Biochemist: The target is the carboxypeptidase regulatory-like domain-containing protein from Caulifigura coniformis.

Target sequence: MSTPARSSLTAAIVLMASLTGCSGGVELNRREVRGSVTMKGEPLETGTVTLFPLGNGHVASGRIENGTFLIEQAFGPIPGDYRVEITGQKSTGKMIRVEEPGAEPREVAETKSIVPGEYNERSTLALTVGEKETVVEQSFELK

Starting binder: DELRDEALDAYRRWVERVGKPEAFEEFLKRLARIRSDDQLRAYKRMLEHAERSGDYEGNFEALMRFR

The two are predicted to dock like this:
């Protein structure tokens, strides 16, 4: 079997060449970020965690599903300090019909935003991504 | 609505600056899937960040993978 190190290096080199125009070419230093999110003690069923760099870096985001989120390493933040925004929604129990440019009309669940603006628009939530770990565990307990 | 128009304007500026008109159709699909106002405002803030940083290519994947 091929050694993991050689397979990884070969794949990384090919990916870098294939993705130069897409990823900026210098972001080999990405981290996976994962954790849980609660709102008033309850797992946040649906939402988004977004990391805005305070210094160098790019935005990273991950979907919240069933109280957990994952930002995959391939699209994750580089080491540094980040401002964190969290949004979340809950189904109202109704279905609505949506008509969107370039798409067929469809029915979707109506949702209601349940995370206050102090955790998104006016967020002071933070995350520091260290240089030594490739996986960052961080949970958020929103009040 | 006004939030969607603002996001479209911000994205149009982004496309013009980086010269990637082929990304516009995919952007429309992403924007159309954003149903809540807080998500749309968050997406607008992501676009504004990309514009302020000047690193549109570095933020491209986040913009295309939101939600």
């Amino acid at each position: 079997m091929s050694t993991p190190a050689r397979s990884s290096l070969t794949a990384a080199i090919v990916l870098m060449a294939s993705l130069t125009g897409c990823s900026g070419g210098v972001e080999l230093n990405r981290r996976e970020v994962r954790g849980s999110v609660t709102m008033k003690g309850e797992p946040l069923e649906t939402g988004t965690v977004t990391l805005f760099p305070l210094g160098n870096g790019h935005v990273a985001s991950g979907r919240i599903e069933n109280g957990t989120f994952l930002i995959e390493q391939a699209f994750g933040p580089i080491p540094g300090d980040y401002r964190v925004e969290i949004t979340g929604q809950k189904s109202t129990g109704k279905m609505i019909r949506v008509e969107e440019p370039g798409a067929e009309p469809r029915e979707v669940a109506e949702t209601k935003s349940i995370v206050p603006g102090e955790y998104n628009e006016r967020s002071t939530l933070a995350l520091t991504v260290g240089e030594k770990e490739t996986v960052v565990e961080q949970s958020f307990e929103l009040k | 609505d006004e939030l969607r128009d603002e996001a479209l304007d911000a994205y149009r500026r982004w496309v013009e600056r980086v010269g990637k008109p082929e990304a516009f159709e995919e952007f429309l699909k992403r924007l159309a899937r954003i149903r809540s106002d807080d998500q749309l405002r968050a997406y607008k803030r992501m676009l504004e960040h990309a514009e302020r940083s000047g690193d549109y290519e570095g933020n491209f994947e986040a913009l295309m993978r939101f939600r």

Structural biologist: Every structure and binding effect here is computed, not measured.

Biochemist: The first mutant changes the binder's H to F at position 49 and R to L at position 65. What happens?

Structural biologist: Predicted binding is unchanged. Position 49, in helix 3, still rests on the target's F52, P53 and V59, and position 65, in helix 4, on its F75. These largely nonpolar surfaces seem to accept either set of side chains.

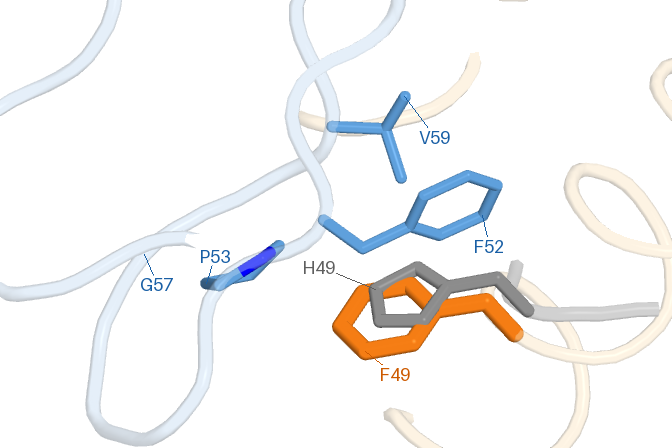
H to F at position 49 near the target's F52, P53 and V59, with the old side chain gray, the new one orange and target residues blue. Throughout, dashed lines are the polar contacts of just the one model drawn; the text goes by what most predictions agree on, which may be fewer bonds.

Biochemist: What about R to K at position 35 with H to Y at position 49?

Structural biologist: The modelled interaction stays about level. Tyrosine keeps histidine's contacts. In a binder loop, R35 lies against the target's V98 and forms a salt bridge with its E100, whereas the shorter lysine only grazes them.

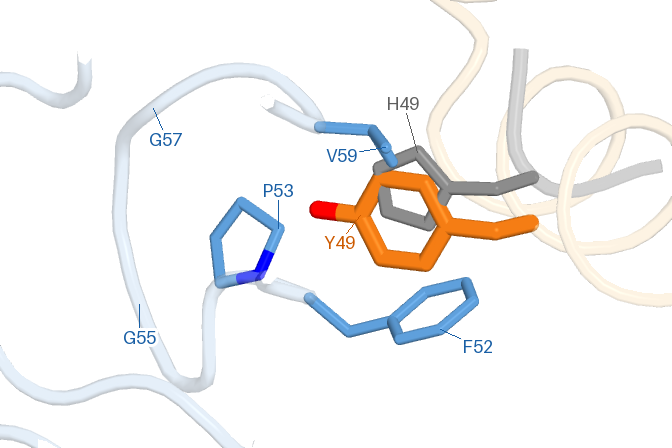
H to Y at position 49, beside the target's F52, P53 and V59.

Biochemist: And S to A at position 36 with A to Q at position 42?

Structural biologist: The modelled interaction gets stronger, making this the running best. Loop position 36 hardly touches the target either way. In helix 3, glutamine hydrogen-bonds to the target's T48, T50 and E85, polar groups that alanine cannot satisfy. That probably contributes, though the binder also shifts and its E61 gains a salt bridge to the target's R30.

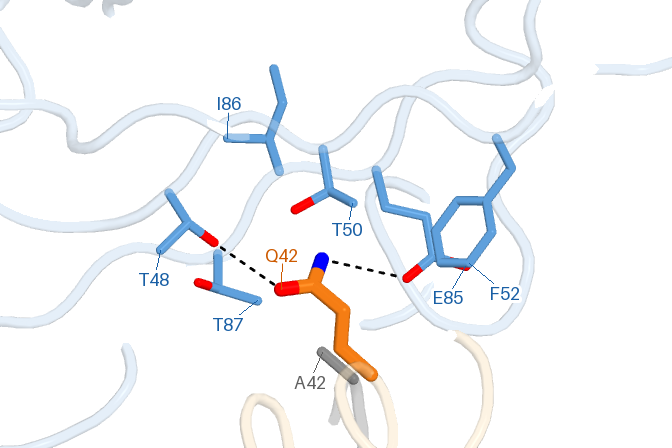
A to Q at position 42, with the target's T48, T50 and E85.

Biochemist: Building on that, E to D at position 2 and Y to A at position 43?

Structural biologist: Predicted binding is greatly reduced. Neither position, in helices 1 and 3, holds a steady target contact, yet the binder moves and loses the bridge to R30. Perhaps the tyrosine supports the binder's own fold.

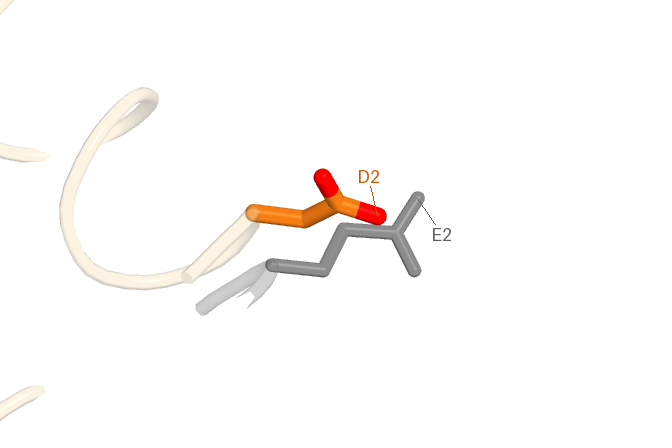
E to D at position 2, with no target residue close enough to draw.

Biochemist: R to N at position 17 and Q to K at position 39?

Structural biologist: Predicted binding is essentially unchanged, so neither is kept. Position 17, in helix 1, makes no lasting target contact. At 39, in helix 3, lysine preserves glutamine's packing on the target's T87 and also reaches Q89.

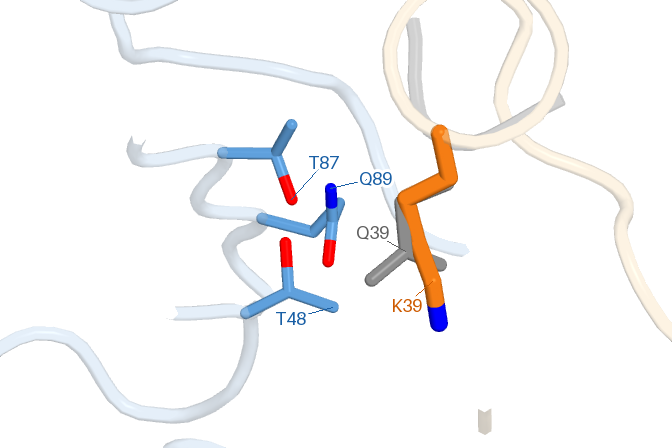
Q to K at position 39, near the target's T87 and Q89.

Biochemist: Q to Y at position 39 with E to R at position 61?

Structural biologist: This is expected to be a much weaker binder. Tyrosine only skims T87 and Q89. In helix 4, arginine lies against the target's L19 and F75, but its positive charge cannot pair with R30. Either substitution could be responsible.

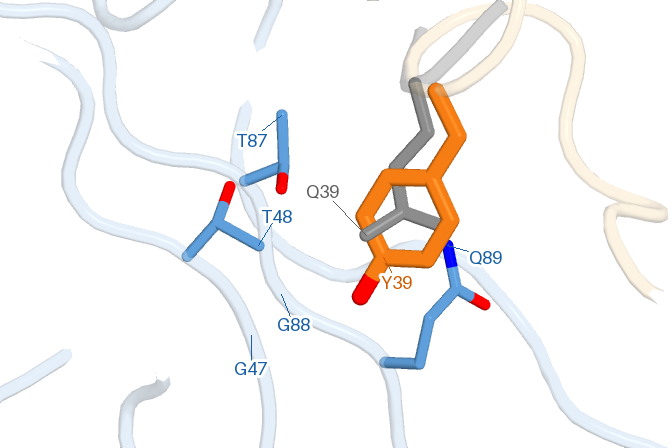
Q to Y at position 39, near the target's T87 and Q89.

Biochemist: W to F at position 14 and E to H at position 22?

Structural biologist: The pair is expected to hurt. These sites in helices 1 and 2 have no steady target contacts before or after. The bridge to R30 disappears, but the contacts don't reveal why.

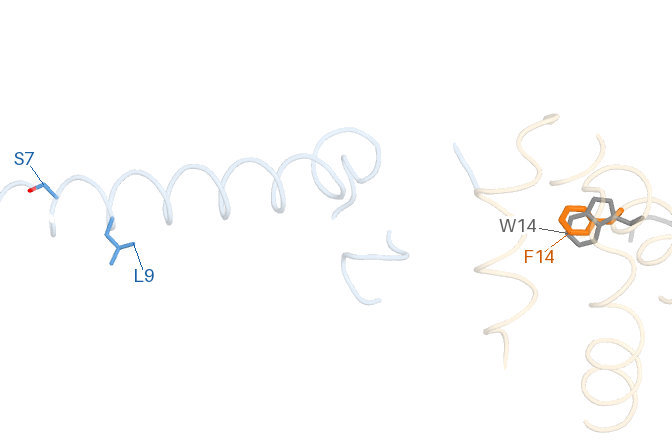
W to F at position 14, with the target's S7 and L9.

Biochemist: R to N at position 17 again, now with R to F at position 35?

Structural biologist: The modelled interaction gets far weaker. Phenylalanine loses both V98 and E100, and the binder's D38 and Q39 slip off the target's T87. Since N17 is tolerated alongside K39, losing the charged R35 is the likelier cause.

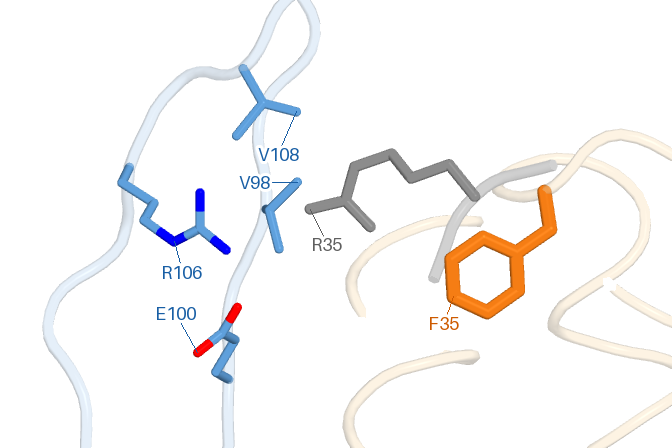
R to F at position 35, near the target's V98, E100 and R106.

Biochemist: R to D at position 17 with R to K at position 35?

Structural biologist: This is predicted to diminish binding sharply. No reliable bound arrangement emerges, so I can't say what replaces the contacts of R35, or which substitution matters more.

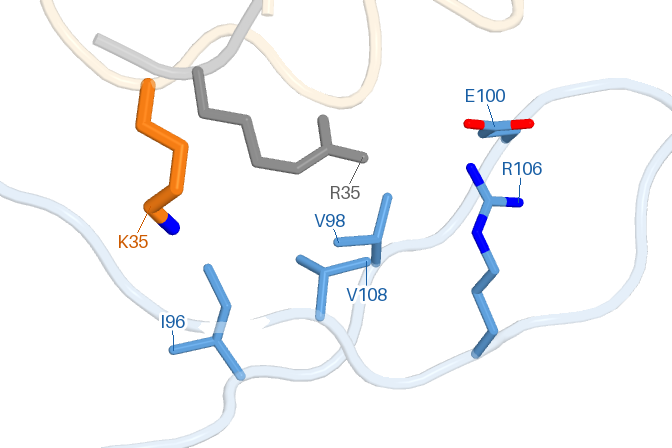
R to K at position 35, with the target's V98, E100 and R106.

Biochemist: R to P at position 33 and R to L at position 35?

Structural biologist: Predicted binding is heavily reduced. Leucine loses V98 and E100, and the binder's N59 gives up its hydrogen bond to the target's V59 backbone. Position 33 trades a glancing contact with E100 for one with the target's I96, and proline may also distort helix 2.

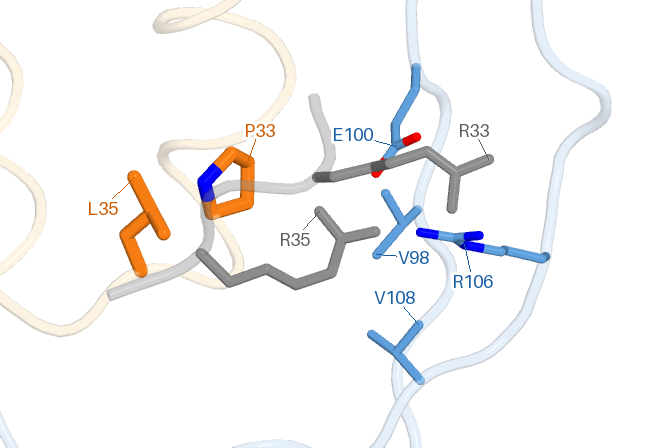
R to L at position 35 and R to P at position 33, near the target's V98 and E100.

Biochemist: R to Y at position 33 with E to L at position 51?

Structural biologist: The mutant is expected to be a weaker binder. Tyrosine settles against the target's A103 and R106, while position 51, in helix 3, stays out of contact. The repositioned binder gains salt bridges elsewhere but loses the one to R30, so new contacts need not mean progress.

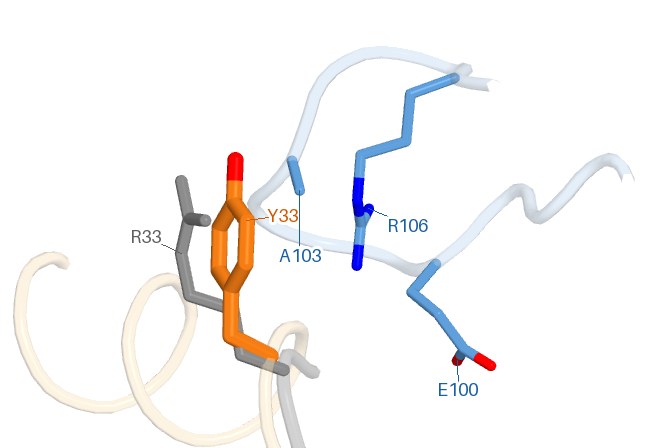
R to Y at position 33, with the target's E100, A103 and R106.

Biochemist: R to M at position 13 and R to L at position 33?

Structural biologist: The modelled interaction gets weaker. Position 13, in helix 1, has no steady target partner, and leucine brushes R106 instead of E100. The bridge to R30 goes again, though these slight local changes explain little.

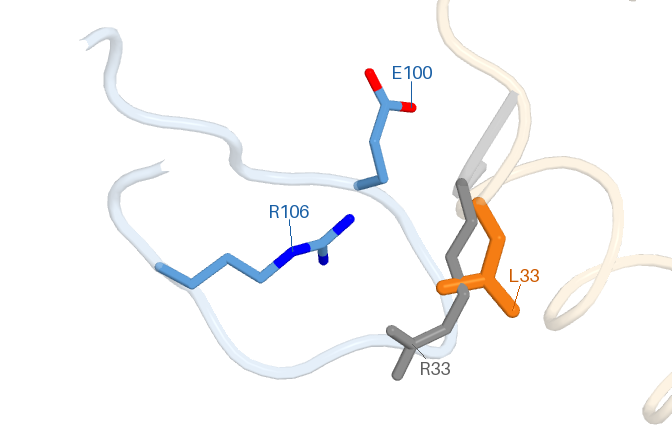
R to L at position 33, near the target's E100 and R106.

Biochemist: D to E at position 38 and R to E at position 65?

Structural biologist: Together they are expected to hurt badly. In helix 3, E38 keeps aspartate's packing on the target's T87 and hydrogen bond to S113, adding one to Q89. E65 stays on F75 but loses a salt bridge to the target's E72, which may now repel it. The binder shifts, detaching R35 from V98 and E100.

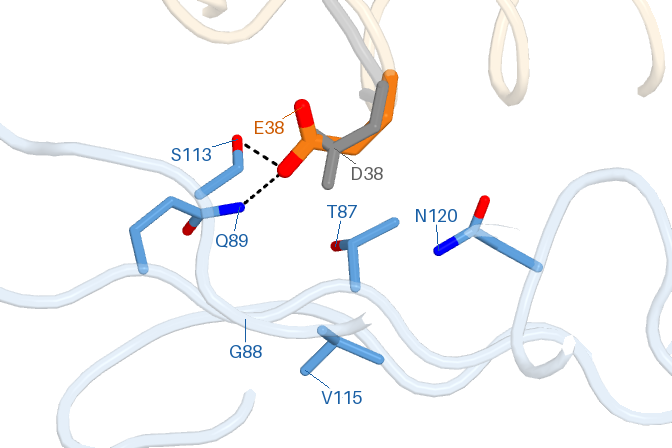
D to E at position 38, with the target's T87, Q89 and S113.

Biochemist: D to G at position 38 and F to E at position 60?

Structural biologist: Predicted binding is severely reduced. Glycine loses the S113 hydrogen bond and scarcely meets T87, while the binder's Q42 lets go of E85. Position 60 has no steady target contact, but a charge there might unsettle the packing of helix 4.

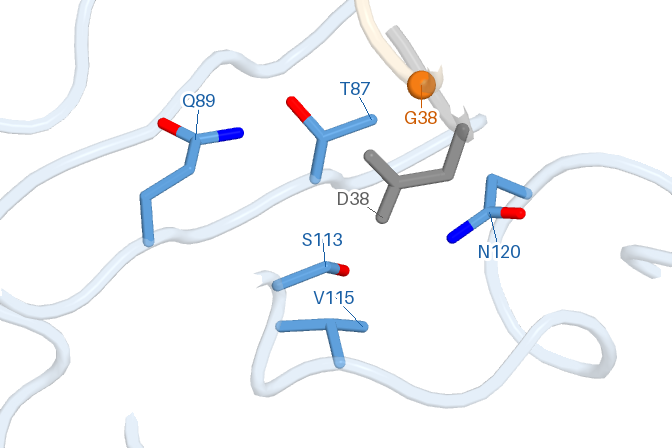
D to G at position 38, near the target's T87 and S113.

Biochemist: R to Q at position 17 and R to A at position 33?

Structural biologist: Predicted binding is improved, and this becomes the running best. Neither new side chain holds on to the target, and the faint contact between position 33 and E100 vanishes. The contacts don't account for the gain.

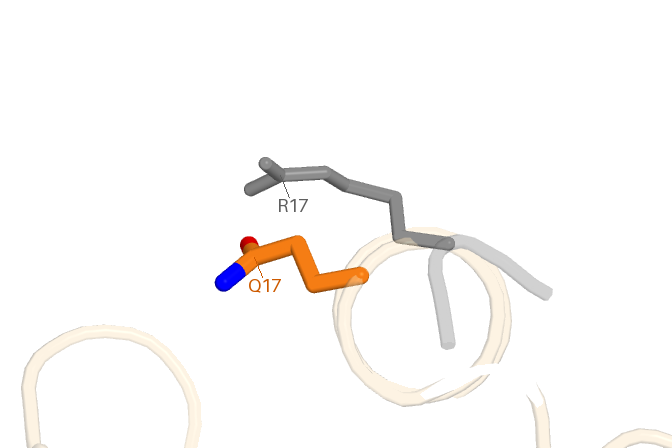
R to Q at position 17, with the old binder laid onto the new pose and no target residue close enough to draw.

Biochemist: From there, Q to R at position 17 and Q to S at position 42?

Structural biologist: That is predicted to diminish binding. Position 17 still makes no steady contact. Serine keeps the hydrogen bond to E85 but loses glutamine's packing there and its bond to T50. It may be too short, although restoring R17 could also matter.

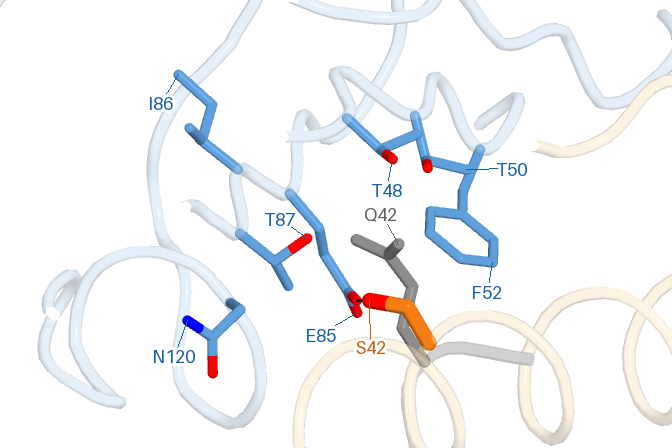
Q to S at position 42, with the target's T50 and E85.

Biochemist: R to K at position 35 with F to L at position 66?

Structural biologist: The modelled interaction gets much weaker. Lysine loses V98 and E100. In the binder's tail, leucine retains phenylalanine's contact with the target's T48 and adds S61, but Q39 and Q42 lose hydrogen bonds to T48 and E85 respectively. K35 is tolerated earlier alongside Y49, so its effect may depend on context.

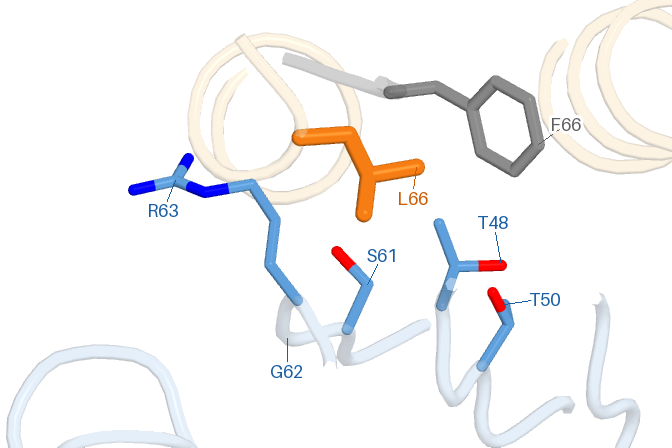
F to L at position 66, near the target's T48 and S61.

Biochemist: R to N at position 41 and R to Y at position 65?

Structural biologist: This is expected to be a far weaker binder. In helix 3, the short, neutral asparagine loses arginine's packing and salt bridge with the target's E121. Tyrosine leaves F75, and the bridge to R30 breaks too. I can't separate the two effects.

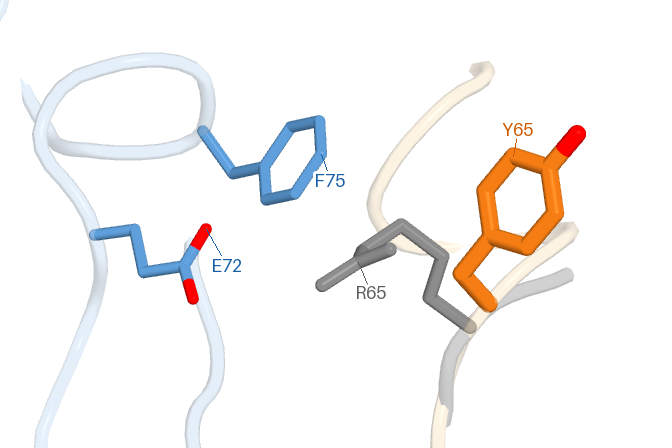
R to Y at position 65, with the target's E72 and F75.

Biochemist: Which design is best overall?

Structural biologist: The one combining Q17, A33, A36 and Q42. It has a confidently modelled interface and is expected to be a much stronger binder than the start.

Final binder: DELRDEALDAYRRWVEQVGKPEAFEEFLKRLAAIRADDQLRQYKRMLEHAERSGDYEGNFEALMRFR

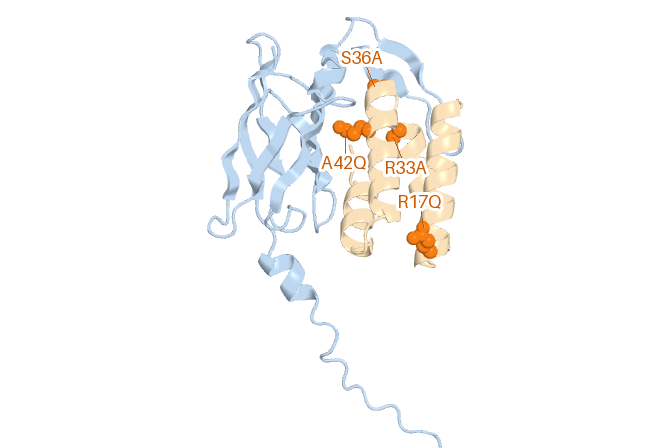
The whole final complex, with the target pale blue, the binder pale orange and side chains that differ from the start as orange spheres.

Biochemist: So what does this target want from a binder?

Structural biologist: The predictions favor polar side chains from helix 3 across the target's strands: D38 at S113, Q39 at T48 and T87, and Q42 reaching T50 and E85. Nonpolar packing comes from the binder's M46 on F52, a ring at 49 on P53 and V59, and F66 on T48, while its N59 hydrogen-bonds to the V59 backbone.

They also favor complementary charges, with the binder's R35, R41, R45 and E61 meeting the target's E100, E121, E85 and R30 respectively. Because substitutions come in pairs, individual preferences remain inferences, but the predictions argue against nonpolar residues at 35, shortening 41 or 42, reversing charge at 61 or 65, and bulky residues or proline at 33. They also suggest preserving the binder's W14, Y43 and F60, which may support its fold.